Student: The target is the bacterial RNA-binding protein KhpA, or possibly one domain of it: MPRSSDLKGLLEFVVKSLVEEPEKVSMNLAEQEKGLVFELRVSEKDRGRIIGKQGKTIKAIRRVLSAAGSGSGKRIFLELVE

The starting binder is an antibody Fv, numbered sequentially along each chain: VH: EVQLVESGGGLVQPGGSLRLSCAASGFTLSYYGMHWVRQAPGKGLEWVGWIYPSVGETDYADSVKGRFTISADTSKNTAYLQMNSLRAEDTAVYYCARQFDLRMYWGQGTLVTVSS VL: DIQMTQSPSSLSASVGDRVTITCRASQDILDELAWYQQKPGKAPKLLIYSAASLQSGVPSRFSGSGSGTDFTLTISSLQPEDFATYYCQQLEDDPFTFGQGTKVEIK

A model of the two together, with the target as the first chain:
Amino acid sequence: MPRSSDLKGLLEFVVKSLVEEPEKVSMNLAEQEKGLVFELRVSEKDRGRIIGKQGKTIKAIRRVLSAAGSGSGKRIFLELVE
Amino acid sequence: EVQLVESGGGLVQPGGSLRLSCAASGFTLSYYGMHWVRQAPGKGLEWVGWIYPSVGETDYADSVKGRFTISADTSKNTAYLQMNSLRAEDTAVYYCARQFDLRMYWGQGTLVTVSS
Amino acid sequence: DIQMTQSPSSLSASVGDRVTITCRASQDILDELAWYQQKPGKAPKLLIYSAASLQSGVPSRFSGSGSGTDFTLTISSLQPEDFATYYCQQLEDDPFTFGQGTKVEIK
């Protein structure tokens, strides 16, 4: 069963592979009542790459994160911070 | 401050053309999907189309395909809606909206009236 | 195209009432649904995104629920400033279509 640190590492790898400025990628992990929340920050120029056309890229990232965390017993959320 | 300001609306005869502008400030327009949505008087919201400026890709509602063109000028941080072959049913307030994630943030709109 | 059907088309309510508005999608849209409030002469304002997530600065009396095809917007205790028209929008697939709107009027 994946740990939260394993999920964070997965998300970091995927996001840093998609962006032009990987050194500006950061995320905070918070346990909240609703579940586990990953707060993602990227440079402004990379927000479009993470969101993707029609939101399809960020939807795909959320699906991967949810599948990887399915055994944790918690809902997994990804919030892109403005 | 993040703002979207639409302009270029007005009165035009059927069959005419009009270009709307959506000036963005407080963010770099080319990093986001930009949408046009319209609302006929007393009616609901109708999606018109969108542009993803970084790759220049667009899509349109069937009701406007072939008549409307969305573009962007990144040097002016402005999106455009070129409307051709206008019809009475195109009369509406036209909004532009910035997409951030799966959310939309709107300008205040500009009125287009198509009438003889 | 994904069709979005809101109900009711309009309703009359008093300050303090609990109001519910529903939105149904013609196909599964997961949780890819937003709710907007629009007052006369103003642009729509985002209330709820991803079906149940409250937009920053929106009062907690607004809540959203649902997934798949059936969604609900709830106002737990209607305030005078909440008399407006409400729209749902799906963001699962192009074109990102809207419901026809629900007008909430003072009784």

What is the site like?

Tutor: It spans helices, loops and a strand, mixing charged target residues such as Glu44, Lys59, Arg62 and Glu82 with nonpolar Ile58 and Leu80. Every structure and outcome here is a computed prediction, not a laboratory measurement.

Student: In the first round, do heavy-chain Asp101Asn and Leu102His with light-chain Leu91Tyr compromise recognition?

Tutor: Yes, predicted recognition suffers greatly. In the parent, the best design so far, Asp101 pairs with target Arg62, while both leucines contact target Lys59. The variant cannot be placed reliably, so its contacts offer no explanation.

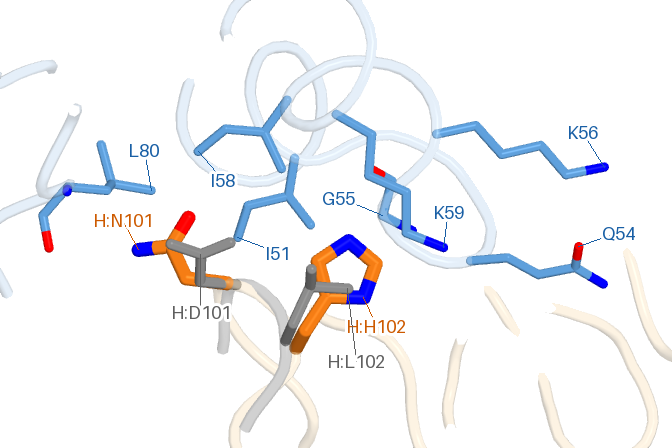
Heavy-chain Asp101Asn and Leu102His overlaid on the parent's pose near target Ile58 and Lys59, with old side chains gray, new ones orange and target residues blue. The close-ups each come from a single predicted structure, whose polar contacts are dashed; the discussion ignores those that don't recur across predictions.

Student: What does heavy-chain Tyr32Arg with light-chain Glu32Pro and Leu91Phe do to binding?

Tutor: It weakens predicted binding. Tyr32 hydrogen-bonds to target Glu44 and Arg47; arginine reaches target Glu82 instead, but sits beside the like-charged Arg47. Proline gives up a salt bridge to target Lys59, while Phe91 keeps its backbone bond there. Either charge change may contribute.

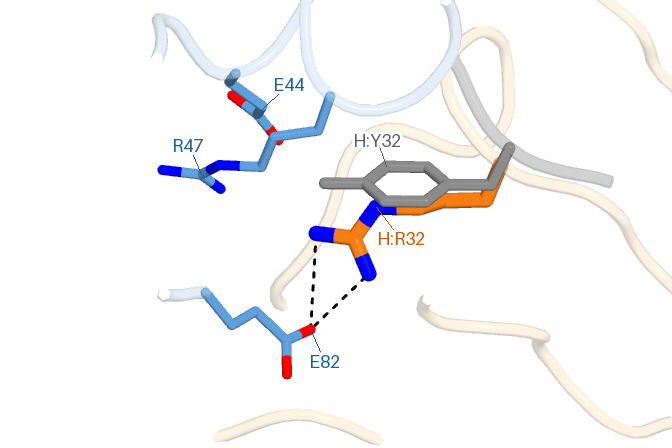
Heavy-chain Tyr32Arg with target Glu44, Arg47 and Glu82.

Student: Can heavy-chain Tyr32Arg with light-chain Glu92Val and Phe96Tyr be regarded as beneficial?

Tutor: No, it is predicted to be highly detrimental. Arg32 finds no lasting partner, and neighboring heavy-chain Tyr31 leaves target Glu44 and Lys45. Val92 retains the backbone bond to target Lys59, but Tyr96 only grazes target Gln54, where phenylalanine rests snugly.

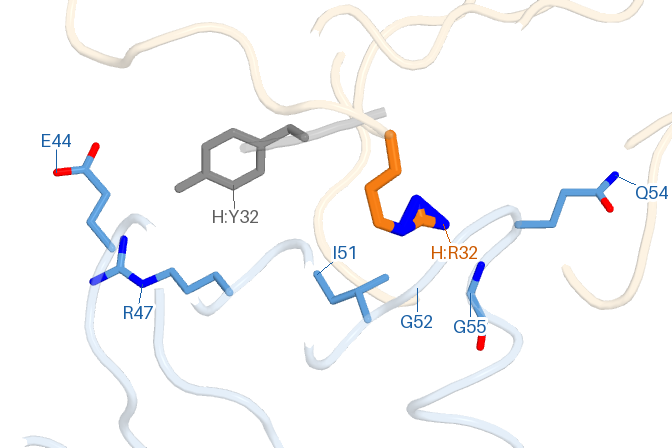
Heavy-chain Tyr32Arg with target Glu44, Arg47 and Ile51.

Student: Briefly, what follows from heavy-chain Phe27Leu, Glu57Asp and Asp101Asn?

Tutor: A steep predicted decline. Asp57 still touches target Lys53 but lacks the salt bridge. Asn101 trades its bridge to target Arg62 for a hydrogen bond to the target's Leu80 backbone. Leu27 loses a faint touch on target Glu44, which heavy-chain Tyr32 also releases.

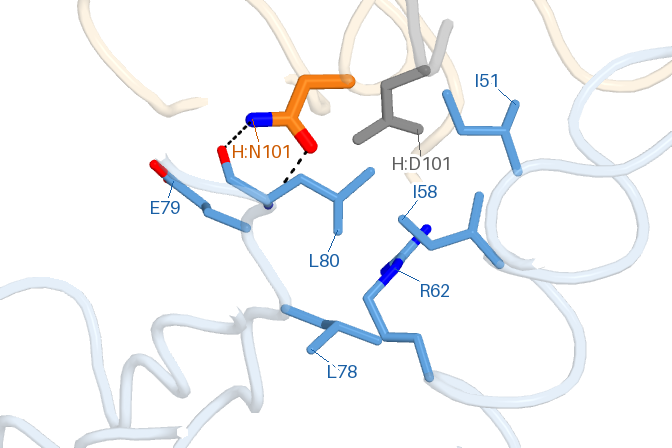
Heavy-chain Asp101Asn with target Arg62, Glu79 and Leu80.

Student: How do heavy-chain Trp50Asp and Glu57Trp with light-chain Asp93Asn stack up against the parent?

Tutor: Behind it in modelled binding. Trp50 lies against target Lys53 and Gln54, contacts the small aspartate cannot maintain. Trp57 touches Lys53 without complementing its charge, and Asn93 stays peripheral.

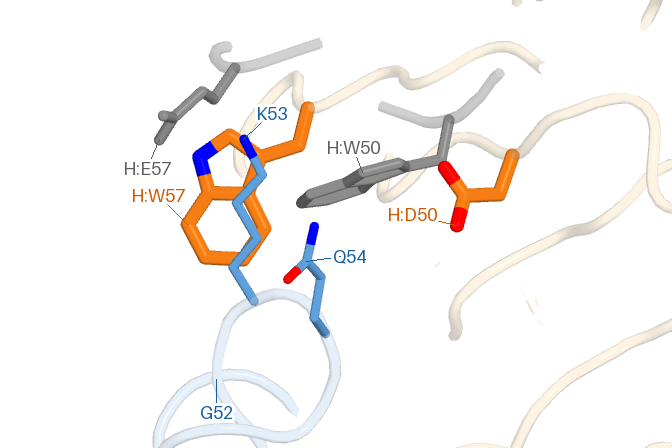
Heavy-chain Glu57Trp and Trp50Asp with target Gly52, Lys53 and Gln54.

Student: Do heavy-chain Phe27Tyr and Phe100Ile with light-chain Glu92Thr compromise recognition?

Tutor: Yes, severely, by prediction. Phe100 rests on target Leu80 and Glu82, whereas isoleucine meets target Ile51. Heavy-chain Tyr32 also loses its hydrogen bond to target Glu44. Tyr27 and Thr92 keep their predecessors' contacts, though that does not clear them.

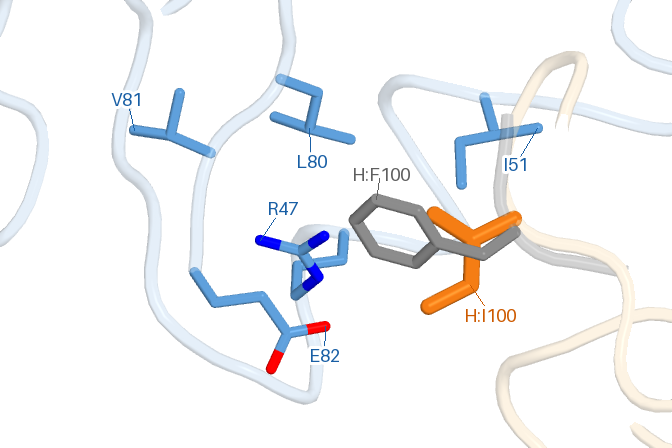
Heavy-chain Phe100Ile with target Ile51, Leu80 and Glu82.

Student: What do heavy-chain Tyr31Trp, Tyr32Trp and Tyr52Val do to binding?

Tutor: They weaken computed binding. The pose shifts, with both tryptophans settling on target Ile51 instead of Glu44. Valine loses Tyr52's hydrogen bond to the backbone of target Gly48. The bulkier rings may not fit the original arrangement.

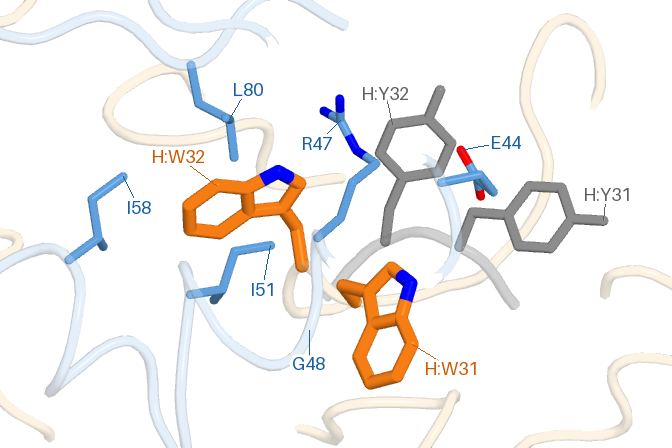
Heavy-chain Tyr31Trp and Tyr32Trp near target Glu44, Gly48 and Ile51, with the parent overlaid on the new pose.

Student: Is heavy-chain Pro53Leu with light-chain Leu30Tyr and Ala52Val beneficial for engagement?

Tutor: Yes, predicted engagement improves, and this becomes the parent. Val52 reaches target Lys34 and Phe77, which alanine does not, and Tyr30 turns a glancing contact with target Arg63 into packing. Position 53 stays off the target, although nearby heavy-chain Val55 now meets target Gly52 and Lys53. Added packing plausibly outweighs losses elsewhere, but no mutation earns sole credit.

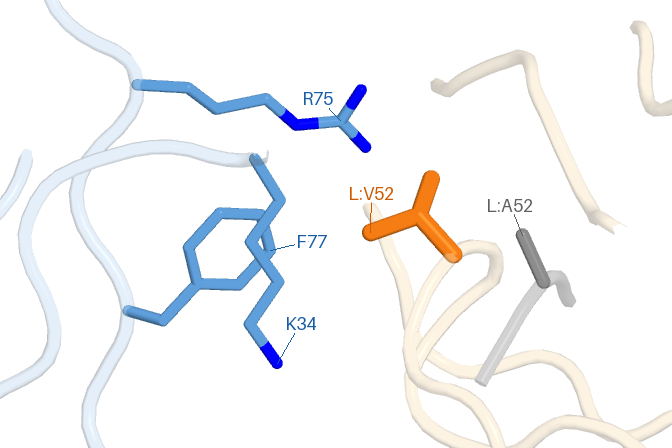
Light-chain Ala52Val with target Lys34, Arg75 and Phe77.

Student: What comes of heavy-chain Glu57Asp and Phe100Ala with light-chain Asp94Asn?

Tutor: Improvement, as modelled, and all three carry forward. Asp57 preserves glutamate's contacts with target Lys53 and Gln54. Ala100 keeps only target Glu82 from the ring's broad footprint, Asn94 drifts from Gln54, and light-chain Glu32 loses its bridge to target Lys59. These contacts do not explain the gain.

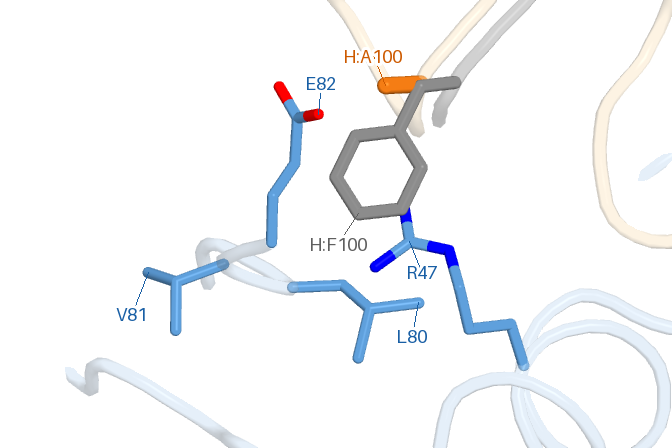
Heavy-chain Phe100Ala with target Arg47, Leu80 and Glu82.

Student: How do heavy-chain Tyr52Leu, Asp101Gly and Leu102Val compare with this parent?

Tutor: Far behind in predicted binding. Glycine forfeits Asp101's salt bridge to target Arg62 and its bond to the target's Leu80 backbone. Valine, shorter than leucine, only skims Arg62. Leu52 still touches target Ile51, so the loosened hold around Arg62 seems the likelier cause.

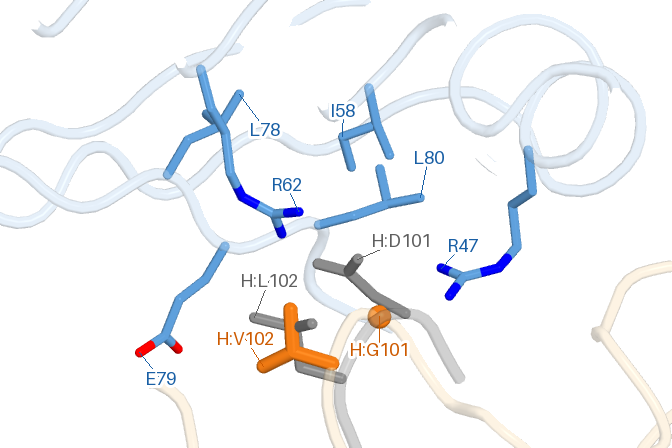
Heavy-chain Asp101Gly and Leu102Val with target Arg47, Arg62 and Leu80.

Student: Do heavy-chain Tyr52Val and Arg103Tyr with light-chain Ser50Leu compromise recognition?

Tutor: Yes, modelled recognition drops sharply. Tyrosine cannot replace Arg103's salt bridge to target Glu79, and Val52 falls short of target Ile51. Leu50 exchanges serine's faint contact with target Phe77 for packing against target Arg62, which heavy-chain Leu102 loses.

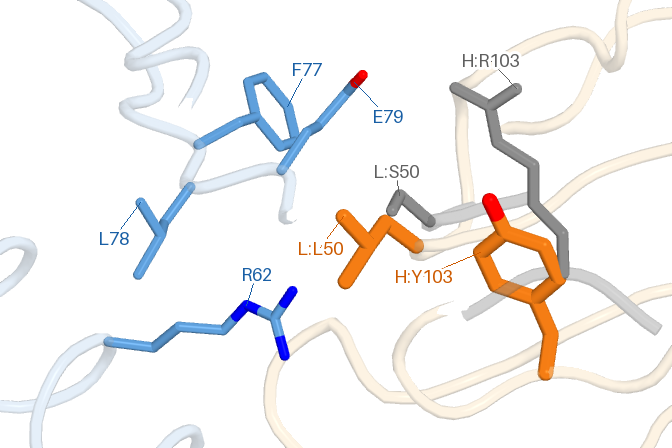
Light-chain Ser50Leu and heavy-chain Arg103Tyr with target Arg62, Phe77 and Glu79.

Student: What happens to binding with heavy-chain Phe27Leu, Tyr32Trp and Asp57Tyr?

Tutor: It is expected to weaken greatly. Trp32 lies against target Arg47 and Glu82 but lacks tyrosine's hydrogen bond to target Glu44, which Leu27 also leaves. Tyr57 still bonds to target Gln54, yet heavy-chain Val55 loses its packing, perhaps crowded by the new ring.

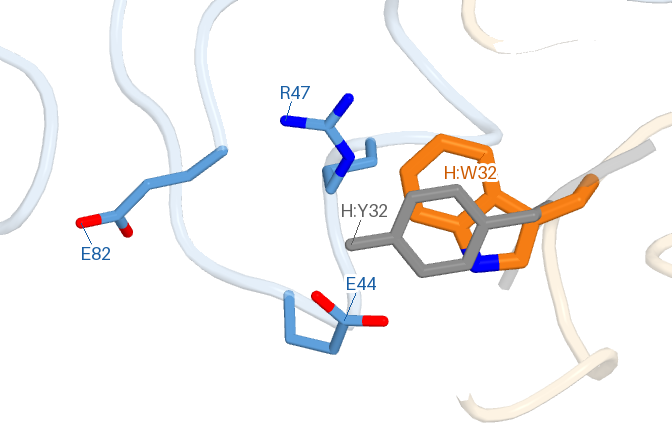
Heavy-chain Tyr32Trp with target Glu44, Arg47 and Glu82.

Student: Can heavy-chain Gly56Ser and Thr58Ile with light-chain Leu91Ser be considered beneficial?

Tutor: Yes, the prediction is favorable, making this the parent. The mutated positions behave much as before: Ser56 brushes target Lys53, Ile58 stays clear, and Ser91 keeps the backbone bond to target Lys59. Heavy-chain Trp50 takes over packing on target Gln54 from heavy-chain Asp57, but the reason for the gain is unclear.

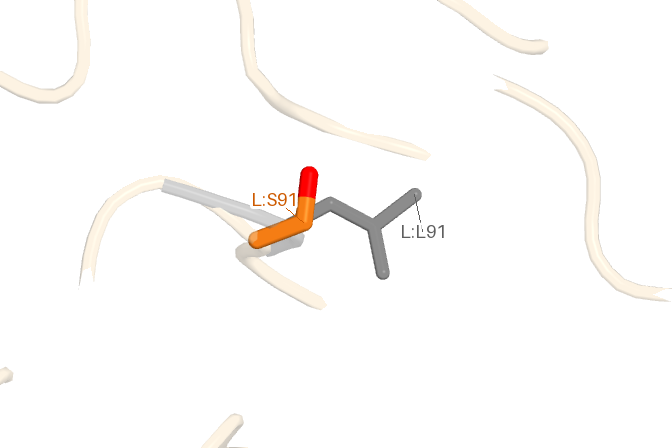
Light-chain Leu91Ser, with no target residue near enough to draw.

Student: How would you sum up heavy-chain Asp57Val and Arg98His with light-chain Glu92Trp?

Tutor: A large computed decline. Val57 loses the hydrogen bond to the target's Gln54 backbone, and His98 the salt bridge to target Glu82. Trp92 keeps its backbone bond to target Lys59 and adds packing, but sacrifices a bridge to target Arg63. Packing apparently cannot replace these polar pairings.

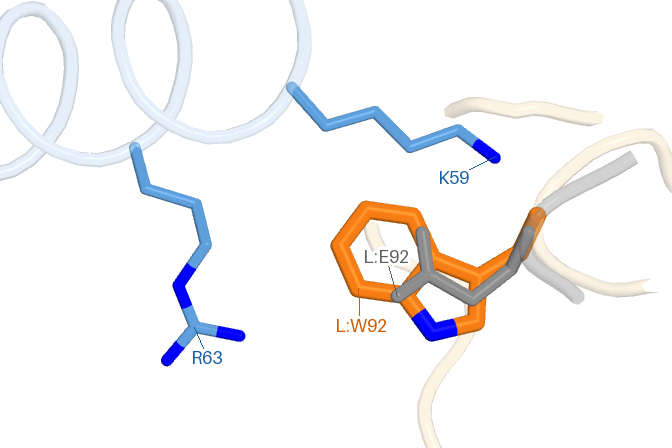
Light-chain Glu92Trp with target Lys59 and Arg63.

Student: Where do heavy-chain Arg98Tyr and Tyr105His with light-chain Tyr49Met stand against the parent?

Tutor: Far behind, by prediction. At target Glu82, Tyr98 offers a hydrogen bond in place of a salt bridge, and His105 loses tyrosine's bond altogether. Met49 abandons target Glu79. All three remove or weaken partners for these acids, which probably explains the drop.

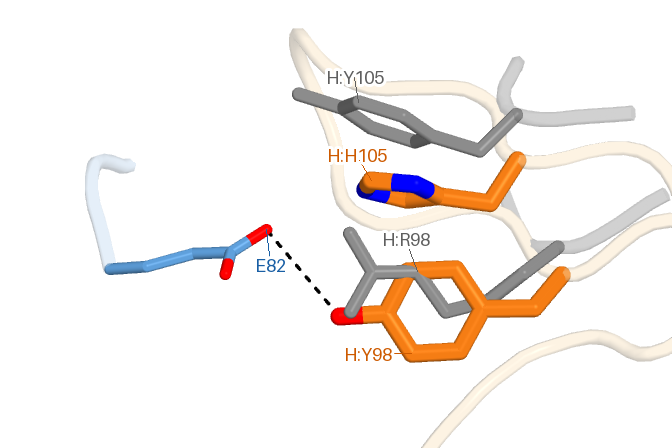
Heavy-chain Arg98Tyr and Tyr105His with target Glu82.

Student: Which design is best overall?

Tutor: The round thirteen parent, with a confidently modelled interface and predicted binding far better than the start. It carries heavy-chain Pro53Leu, Gly56Ser, Glu57Asp, Thr58Ile and Phe100Ala, plus light-chain Leu30Tyr, Ala52Val, Leu91Ser and Asp94Asn.

Its sequence is: VH: EVQLVESGGGLVQPGGSLRLSCAASGFTLSYYGMHWVRQAPGKGLEWVGWIYLSVSDIDYADSVKGRFTISADTSKNTAYLQMNSLRAEDTAVYYCARQADLRMYWGQGTLVTVSS VL: DIQMTQSPSSLSASVGDRVTITCRASQDIYDELAWYQQKPGKAPKLLIYSAVSLQSGVPSRFSGSGSGTDFTLTISSLQPEDFATYYCQQSEDNPFTFGQGTKVEIK

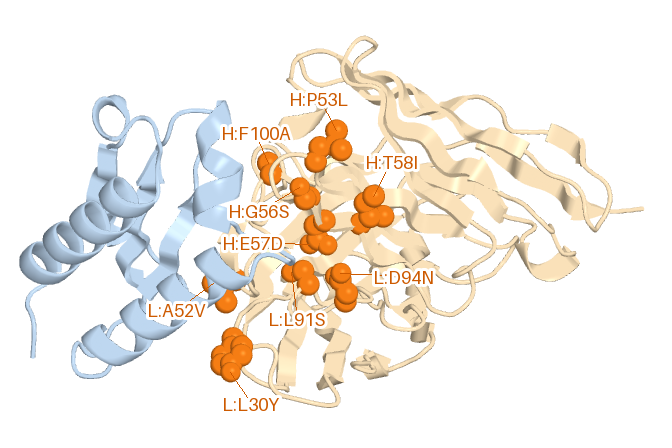
The final complex, with the target pale blue, the binder pale orange and side chains that differ from the start as orange spheres.

Student: So what does this target want from a binder?

Tutor: The predictions favor matched charges: heavy-chain Arg98 and Arg103 facing target Glu82 and Glu79, and acids at heavy-chain 101 and light-chain 32 and 92 facing target Arg62 and Arg63. They favor hydrogen-bonding tyrosines at heavy-chain 32 and 105 and light-chain 49, for target Glu44, Glu82 and Glu79 respectively, and heavy-chain Asp57 for the target's Gln54 backbone.

Packing comes from light-chain Tyr30 and Val52 and heavy-chain Trp50, Tyr52, Val55 and Leu102, while small residues suffice at heavy-chain 100 and light-chain 91. Because the mutations come in groups, each preference is an inference, but the predictions argue against neutralizing those salt-bridge partners, shrinking heavy-chain Tyr52, or putting arginine or tryptophan at heavy-chain 32.